Biochemist: The target is COP9 signalosome complex subunit 8 from Calliphoridae: MEKYNEQIELLEKEELEMPTSEINLYIKLMAYYLVQNKLFDAKFLWSRIPVNFKAETKELQRLNELQKNLASNNLAEVLINISKTEWSDEIKGVMDDLKEITMENIFRLIGNSYTSILDETLVSLTNLHEDQFKQKCTDLDWTVENCDQQLVIHPKKPASIANNNADSEYQLSKLTEFVSFLEN

The starting minibinder is: SRPLTPKTLPILANFAMAAIEAQRRERHPDQELIAQMERLLAAIQQGRSAPEIRQEMRKFMAVVRRRNQ

Modelled complex:
């Protein structure tokens, strides 16, 4: 997903060009990093946010909790925490996108890990109600079988997707561009 | 050149830390690159002077240019 890359570049430039950064810049940048699966960038952004902003801003704290859960692959907890938090208008749409991507990733994980899965296990991983997960299964062409008051879901194995979050060439390019910026 | 300020130095350090961590996860890490990125990071973290940090930045760029040849 590359939907927010231009916004990230604009905010990173703004952070560099302004003598001080407003809290709202950090909130947006954290959210954009998370939805773009730039978890190193989010982790290190947190480390440079002023301590008083961290202490006083619940929205930033919630975003950092999501960073930790995404980094530990605790995707069910990510869904719960997105849903529990009332996000500001600035990032509400970004957080909706993150929820959708996280749900897609959970279904990919299930498709890779199970040849069959009980509805109660699927619910515990996704927090979806029956009508919701049945619709998702239909969309993915996963069959749902009724066996003695239990639903058994038969996933299809998904196509592999390359993970570029920890891509060394990407991170080297960011460092190289910043050093060049500072030297010019 | 742009000044190395209390705002930009943490950002530079963070980019170095991310690049080091990502390179260490490679199947075949580039040890010369890691060593130079670590020297740049250390200069920042130890509060070395701006000329000293810029020297490490230039050494880093030289390593990157040789790597790209």

Structural biologist: All the structures and effects we discuss come from computed predictions of the interface, not from measurements.

Biochemist: What does isoleucine in place of the binder's Pro3 do?

Structural biologist: It is predicted to be neutral. Neither side chain makes a lasting contact with the target from this loop, though the binder's Arg54 and Arg58 lose their salt bridges to target Glu183. The starting design remains the parent sequence.

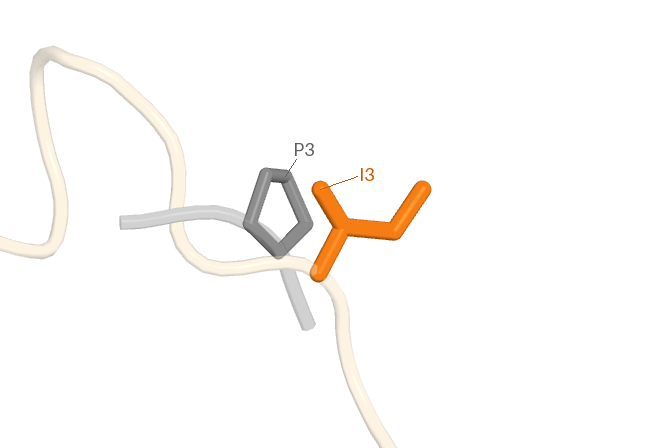
Isoleucine in place of Pro3, with no target residue near enough to draw; close-ups show the old side chain gray, the new one orange and target residues blue. Here and below, any dashes link polar atoms that lie close in one sampled model; some don't hold up in repeat predictions, and the text doesn't count them.

Biochemist: What about glutamate in place of Pro10, with histidine in place of Gln23?

Structural biologist: This pair is predicted to boost binding. Both sit in helix 1. Glu10 rests against target Arg48, where proline had no stable partner. Gln23 only grazed target Ser168, whereas His23 hydrogen-bonds to its backbone and also reaches target Leu172. Either mutation could be responsible, and both enter the parent sequence.

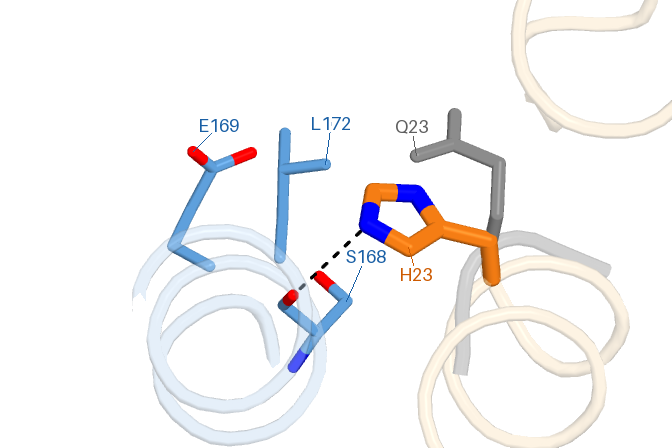
Histidine in place of Gln23, with target Ser168, Glu169 and Leu172.

Biochemist: And phenylalanine in place of Met17?

Structural biologist: That is computed to be unfavorable. Both side chains lie against target Phe44, but the binder's Glu21 loses its salt bridge to target Lys43, and its Ala22 leaves target Phe40. The rigid ring may fit less easily than flexible methionine, which stays.

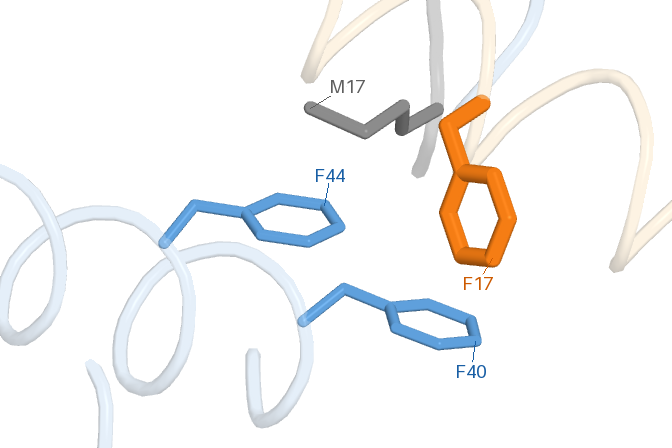
Phenylalanine in place of Met17, beside target Phe40 and Phe44.

Biochemist: How does a variant fare with lysine in place of Leu12 and alanine in place of Glu21?

Structural biologist: It is predicted to be strongly deleterious. Lys12 still meets target Phe178 and Leu182, but brings a charge to a hydrophobic patch. Ala21 gives up target Phe40 and the salt bridge to Lys43, touching target Asn112 as the binder shifts position. Either change could do the damage, and neither is kept.

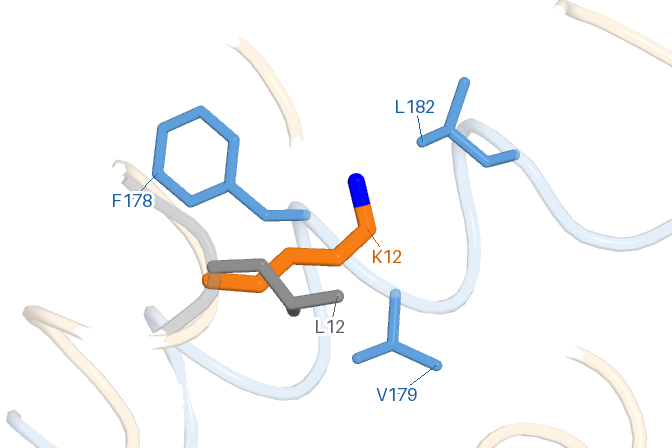
Lysine in place of Leu12, with target Phe178, Val179 and Leu182 and the old binder superimposed on the new pose.

Biochemist: What happens with tyrosine in place of Phe15?

Structural biologist: The mutation is predicted to be beneficial. Both rings sit against target Lys174, Leu175 and Phe178, so the contacts don't explain the gain. Possibly the hydroxyl suits the polar edge of this patch. Tyr15 joins the parent sequence.

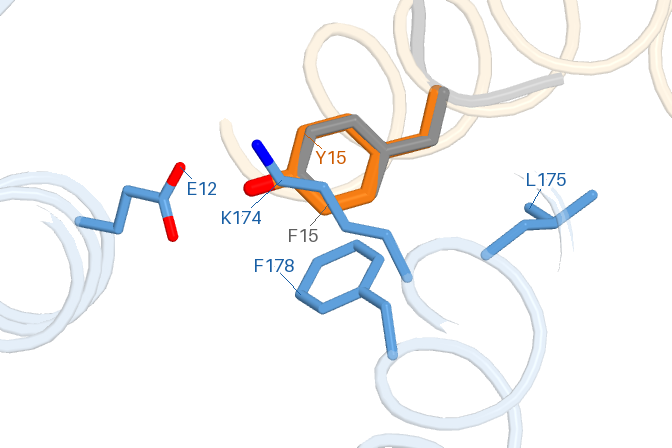
Tyrosine in place of Phe15, among target Glu12, Lys174, Leu175 and Phe178.

Biochemist: And serine in place of Ile11?

Structural biologist: Serine is predicted to diminish binding. From helix 1, isoleucine spans target Glu15, Leu16, Arg48 and Phe178, while serine reaches only Phe178. The binder moves, and its Lys7 loses hydrogen bonds to the target backbone. Hydrophobic bulk probably anchors this end of the helix, and Ile11 is retained.

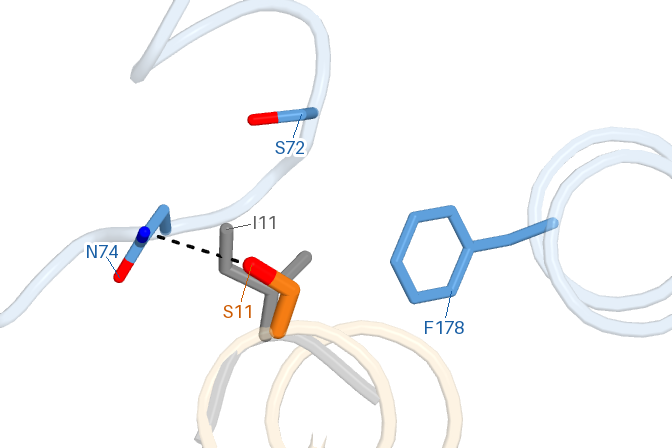
Serine in place of Ile11, with target Ser72, Asn74 and Phe178 and the old binder overlaid on the new pose.

Biochemist: What about aspartate in place of Glu10, plus threonine in place of Ala18?

Structural biologist: Together they are computed to be highly unfavorable. The shorter Asp10 no longer holds on to target Arg48. Thr18 keeps alanine's contact with target Gln171 but loses Phe44, and the salt bridge to target Lys43 also goes. Shorter reach and crowding by a branched side chain may both contribute. The parent sequence stands.

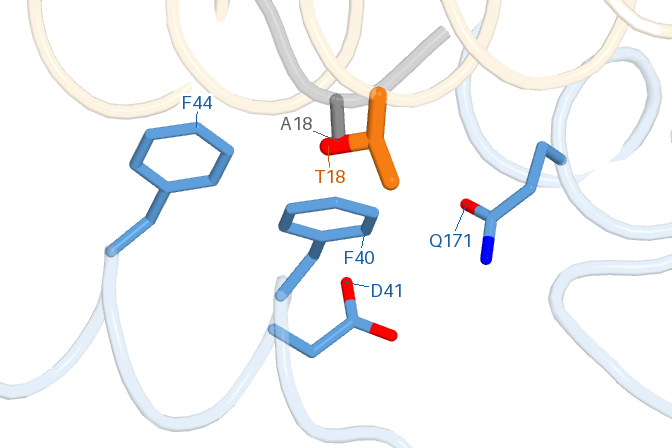
Threonine in place of Ala18, with target Phe40, Asp41, Phe44 and Gln171.

Biochemist: What is the effect of lysine in place of Ala22?

Structural biologist: Predicted binding is essentially unchanged. Lysine keeps target Phe40 and Ser168, and trades Gln171 for a salt bridge to target Asp167. Meanwhile, the binder's Asn14 loses a hydrogen bond to target Arg48, and its Met17 leaves target Phe44. Gains and losses may cancel, and Ala22 stays.

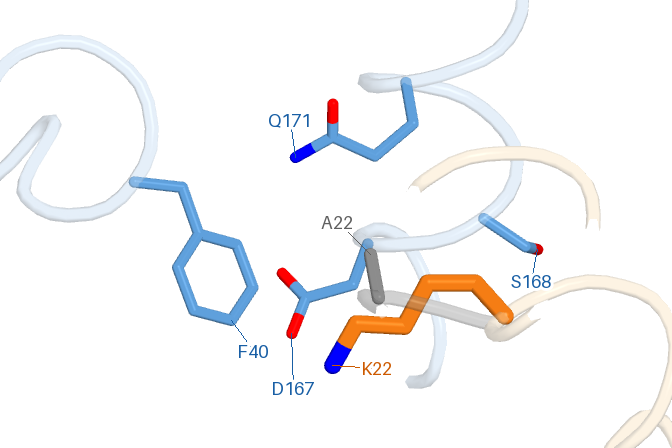
Lysine in place of Ala22, near target Phe40, Asp167, Ser168 and Gln171.

Biochemist: And arginine in place of Tyr15, with phenylalanine in place of His23?

Structural biologist: This variant is predicted to be deleterious. Arg15 keeps tyrosine's partners and adds a salt bridge to target Glu12 and a hydrogen bond to the backbone of target Lys174, but sits near that lysine's positive charge. Phe23 touches target Ser168 and Leu172 without histidine's hydrogen bond. Repulsion or the missing bond could outweigh the gains, and both mutations are dropped.

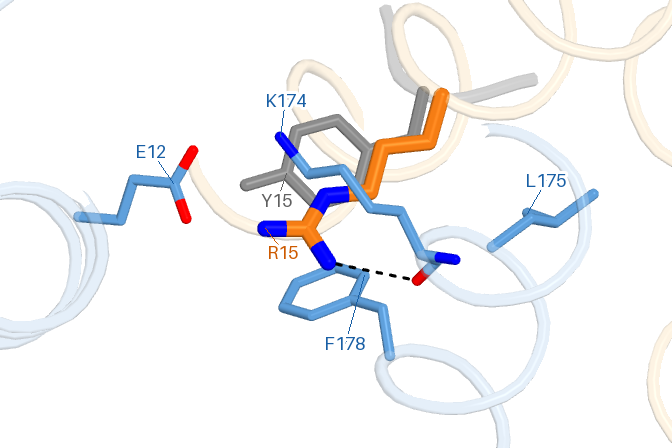
Arginine in place of Tyr15, with target Glu12, Lys174, Leu175 and Phe178.

Biochemist: How about proline in place of Tyr15?

Structural biologist: Proline is predicted to diminish binding sharply. It still touches target Lys174, Leu175 and Phe178, but lacks the amide hydrogen a helix needs and probably distorts helix 1. Consistent with that, the binder's Glu10 and Asn14 lose target Arg48, and its Ala18 loses target Phe44. Tyr15 remains.

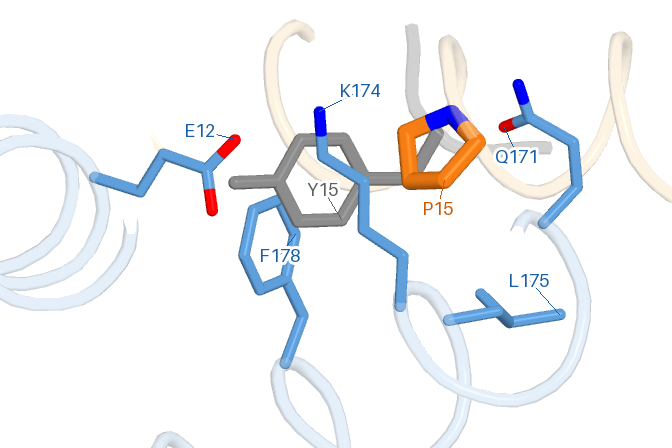
Proline in place of Tyr15, with target Glu12, Gln171, Lys174, Leu175 and Phe178.

Biochemist: What comes of valine in place of Thr8 and alanine in place of Met61?

Structural biologist: The combination is computed to be favorable. Like threonine, Val8 leans on target Leu182, but offers a methyl instead of a hydroxyl, which may suit that nonpolar neighbor. In helix 3, Ala61 gives up methionine's contacts with target Thr176 and Val179. Their effects can't be separated, and both pass into the parent sequence.

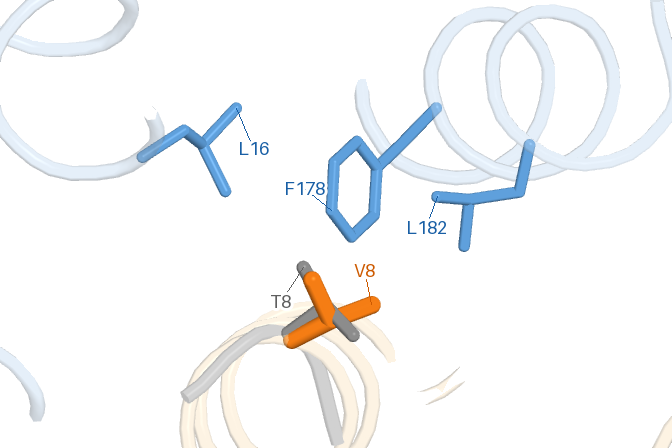
Valine in place of Thr8, beside target Leu16, Phe178 and Leu182.

Biochemist: And alanine in place of Ser1, with leucine in place of Val64?

Structural biologist: They are predicted to be neutral together. Ala1 loosens the terminal contact with target Glu183, while Leu64 in helix 3 settles against target Leu172 and Thr176, which valine only brushed. The binder's Arg67 loses target Leu172, so packing may simply be redistributed. Neither is carried forward.

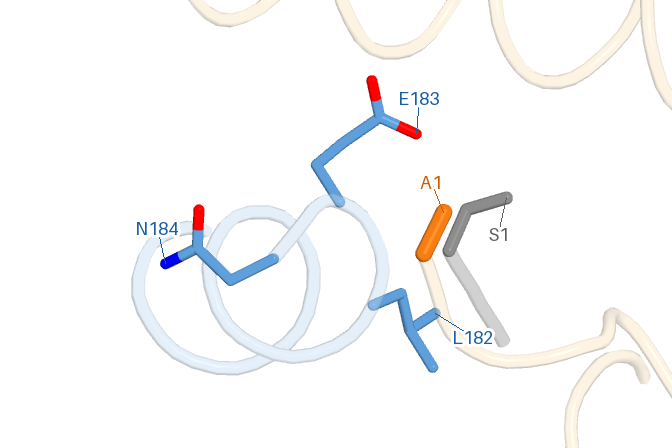
Alanine in place of Ser1, near target Leu182, Glu183 and Asn184.

Biochemist: What does valine in place of Ala18 do?

Structural biologist: It is predicted to diminish binding. Valine adds target Phe40 and Asp41 to alanine's partners, Phe44 and Gln171. However, the binder's Glu21 loses its salt bridge, and its Tyr15 loses target Leu175. The extra bulk seems to disturb the seating of helix 1, as threonine may have done. Ala18 stays.

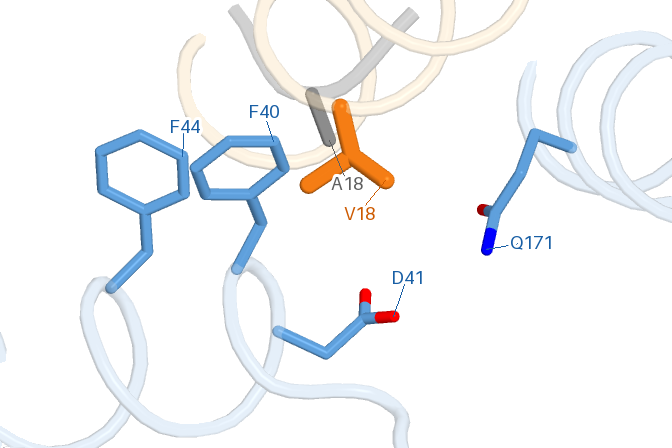
Valine in place of Ala18, among target Phe40, Asp41, Phe44 and Gln171.

Biochemist: What about tryptophan in place of Arg2?

Structural biologist: The computed effect is negligible. Either residue lies against target Phe181 and Leu182 and makes a backbone-to-backbone hydrogen bond with Leu182. This loop's grip may depend little on which large side chain it carries. The parent sequence keeps Arg2.

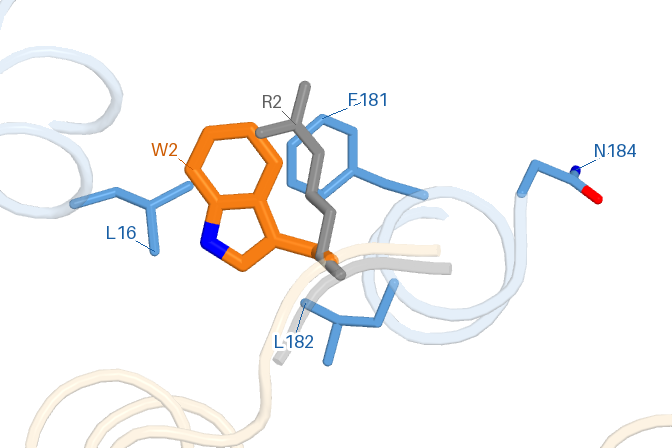
Tryptophan in place of Arg2, with target Leu16, Phe181, Leu182 and Asn184.

Biochemist: And phenylalanine in place of Arg2, with glutamine in place of Lys7?

Structural biologist: That variant is predicted to be severely deleterious. Phe2 preserves arginine's contacts. Gln7 exchanges lysine's packing against target Glu15 for hydrogen bonds to the backbone of target Glu15 and Met18. Since position 2 tolerates tryptophan, losing a positive charge near Glu15 is the likelier cause, though no variant isolates it. Neither mutation is kept.

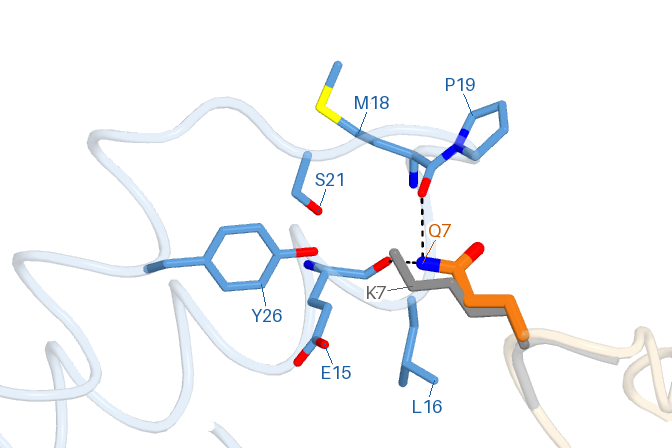
Glutamine in place of Lys7, with target Glu15, Leu16, Met18, Pro19, Ser21 and Tyr26.

Biochemist: How about alanine in place of Glu26 and leucine in place of Phe60?

Structural biologist: The pair is predicted to be neutral. In the loop after helix 1, Ala26 loses a hydrogen bond to target Ser168 but removes a negative charge near target Glu169. In helix 3, Leu60 keeps target Leu175 while giving up Leu172, Thr176 and Val179. Less repulsion might offset the lost contacts. The parent sequence is unchanged.

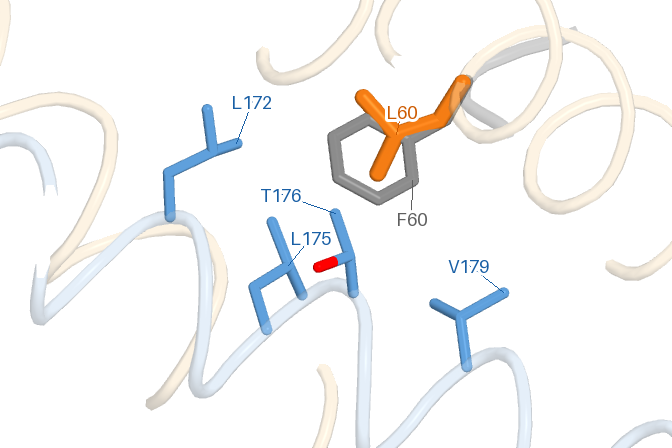
Leucine in place of Phe60, with target Leu172, Leu175, Thr176 and Val179.

Biochemist: Which design comes out best overall?

Structural biologist: The one carrying Val8, Glu10, Tyr15, His23 and Ala61. Its interface is modelled with confidence, and it is predicted to bind far better than the starting design. Its sequence is: SRPLTPKVLEILANYAMAAIEAHRRERHPDQELIAQMERLLAAIQQGRSAPEIRQEMRKFAAVVRRRNQ

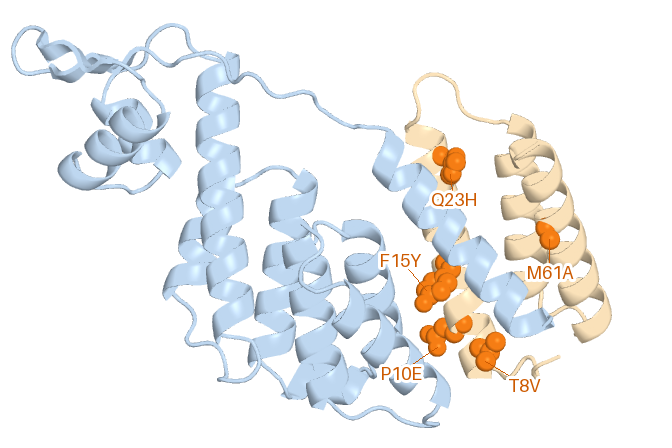
The whole final complex, with the target pale blue, the binder pale orange and side chains that differ from the start as orange spheres.

Biochemist: So what does this target want from a binder?

Structural biologist: The predictions favor an intact helix 1 carrying most of the interface. Nonpolar residues at binder positions 8, 11 and 12 cover target Phe178 and Leu182, and tyrosine at 15 lies over target Lys174, Leu175 and Phe178. Against target Phe44, they favor flexible methionine at 17 and small alanine at 18.

Around that core, the favored design places its Lys7 by target Glu15, Glu10 by target Arg48 and Glu21 by target Lys43, with His23 hydrogen-bonding to target Ser168. Helix 3 adds hydrophobic packing and arginines that pair with target Glu169 and Glu183, and it appears tolerant at positions 60, 61 and 64.

The predictions argue against proline at binder position 15, serine at 11, phenylalanine at 17 and branching at 18. Less certainly, because the evidence comes from paired mutations, they also disfavor a charge at 12, arginine at 15, and removing the charges at 7 and 21.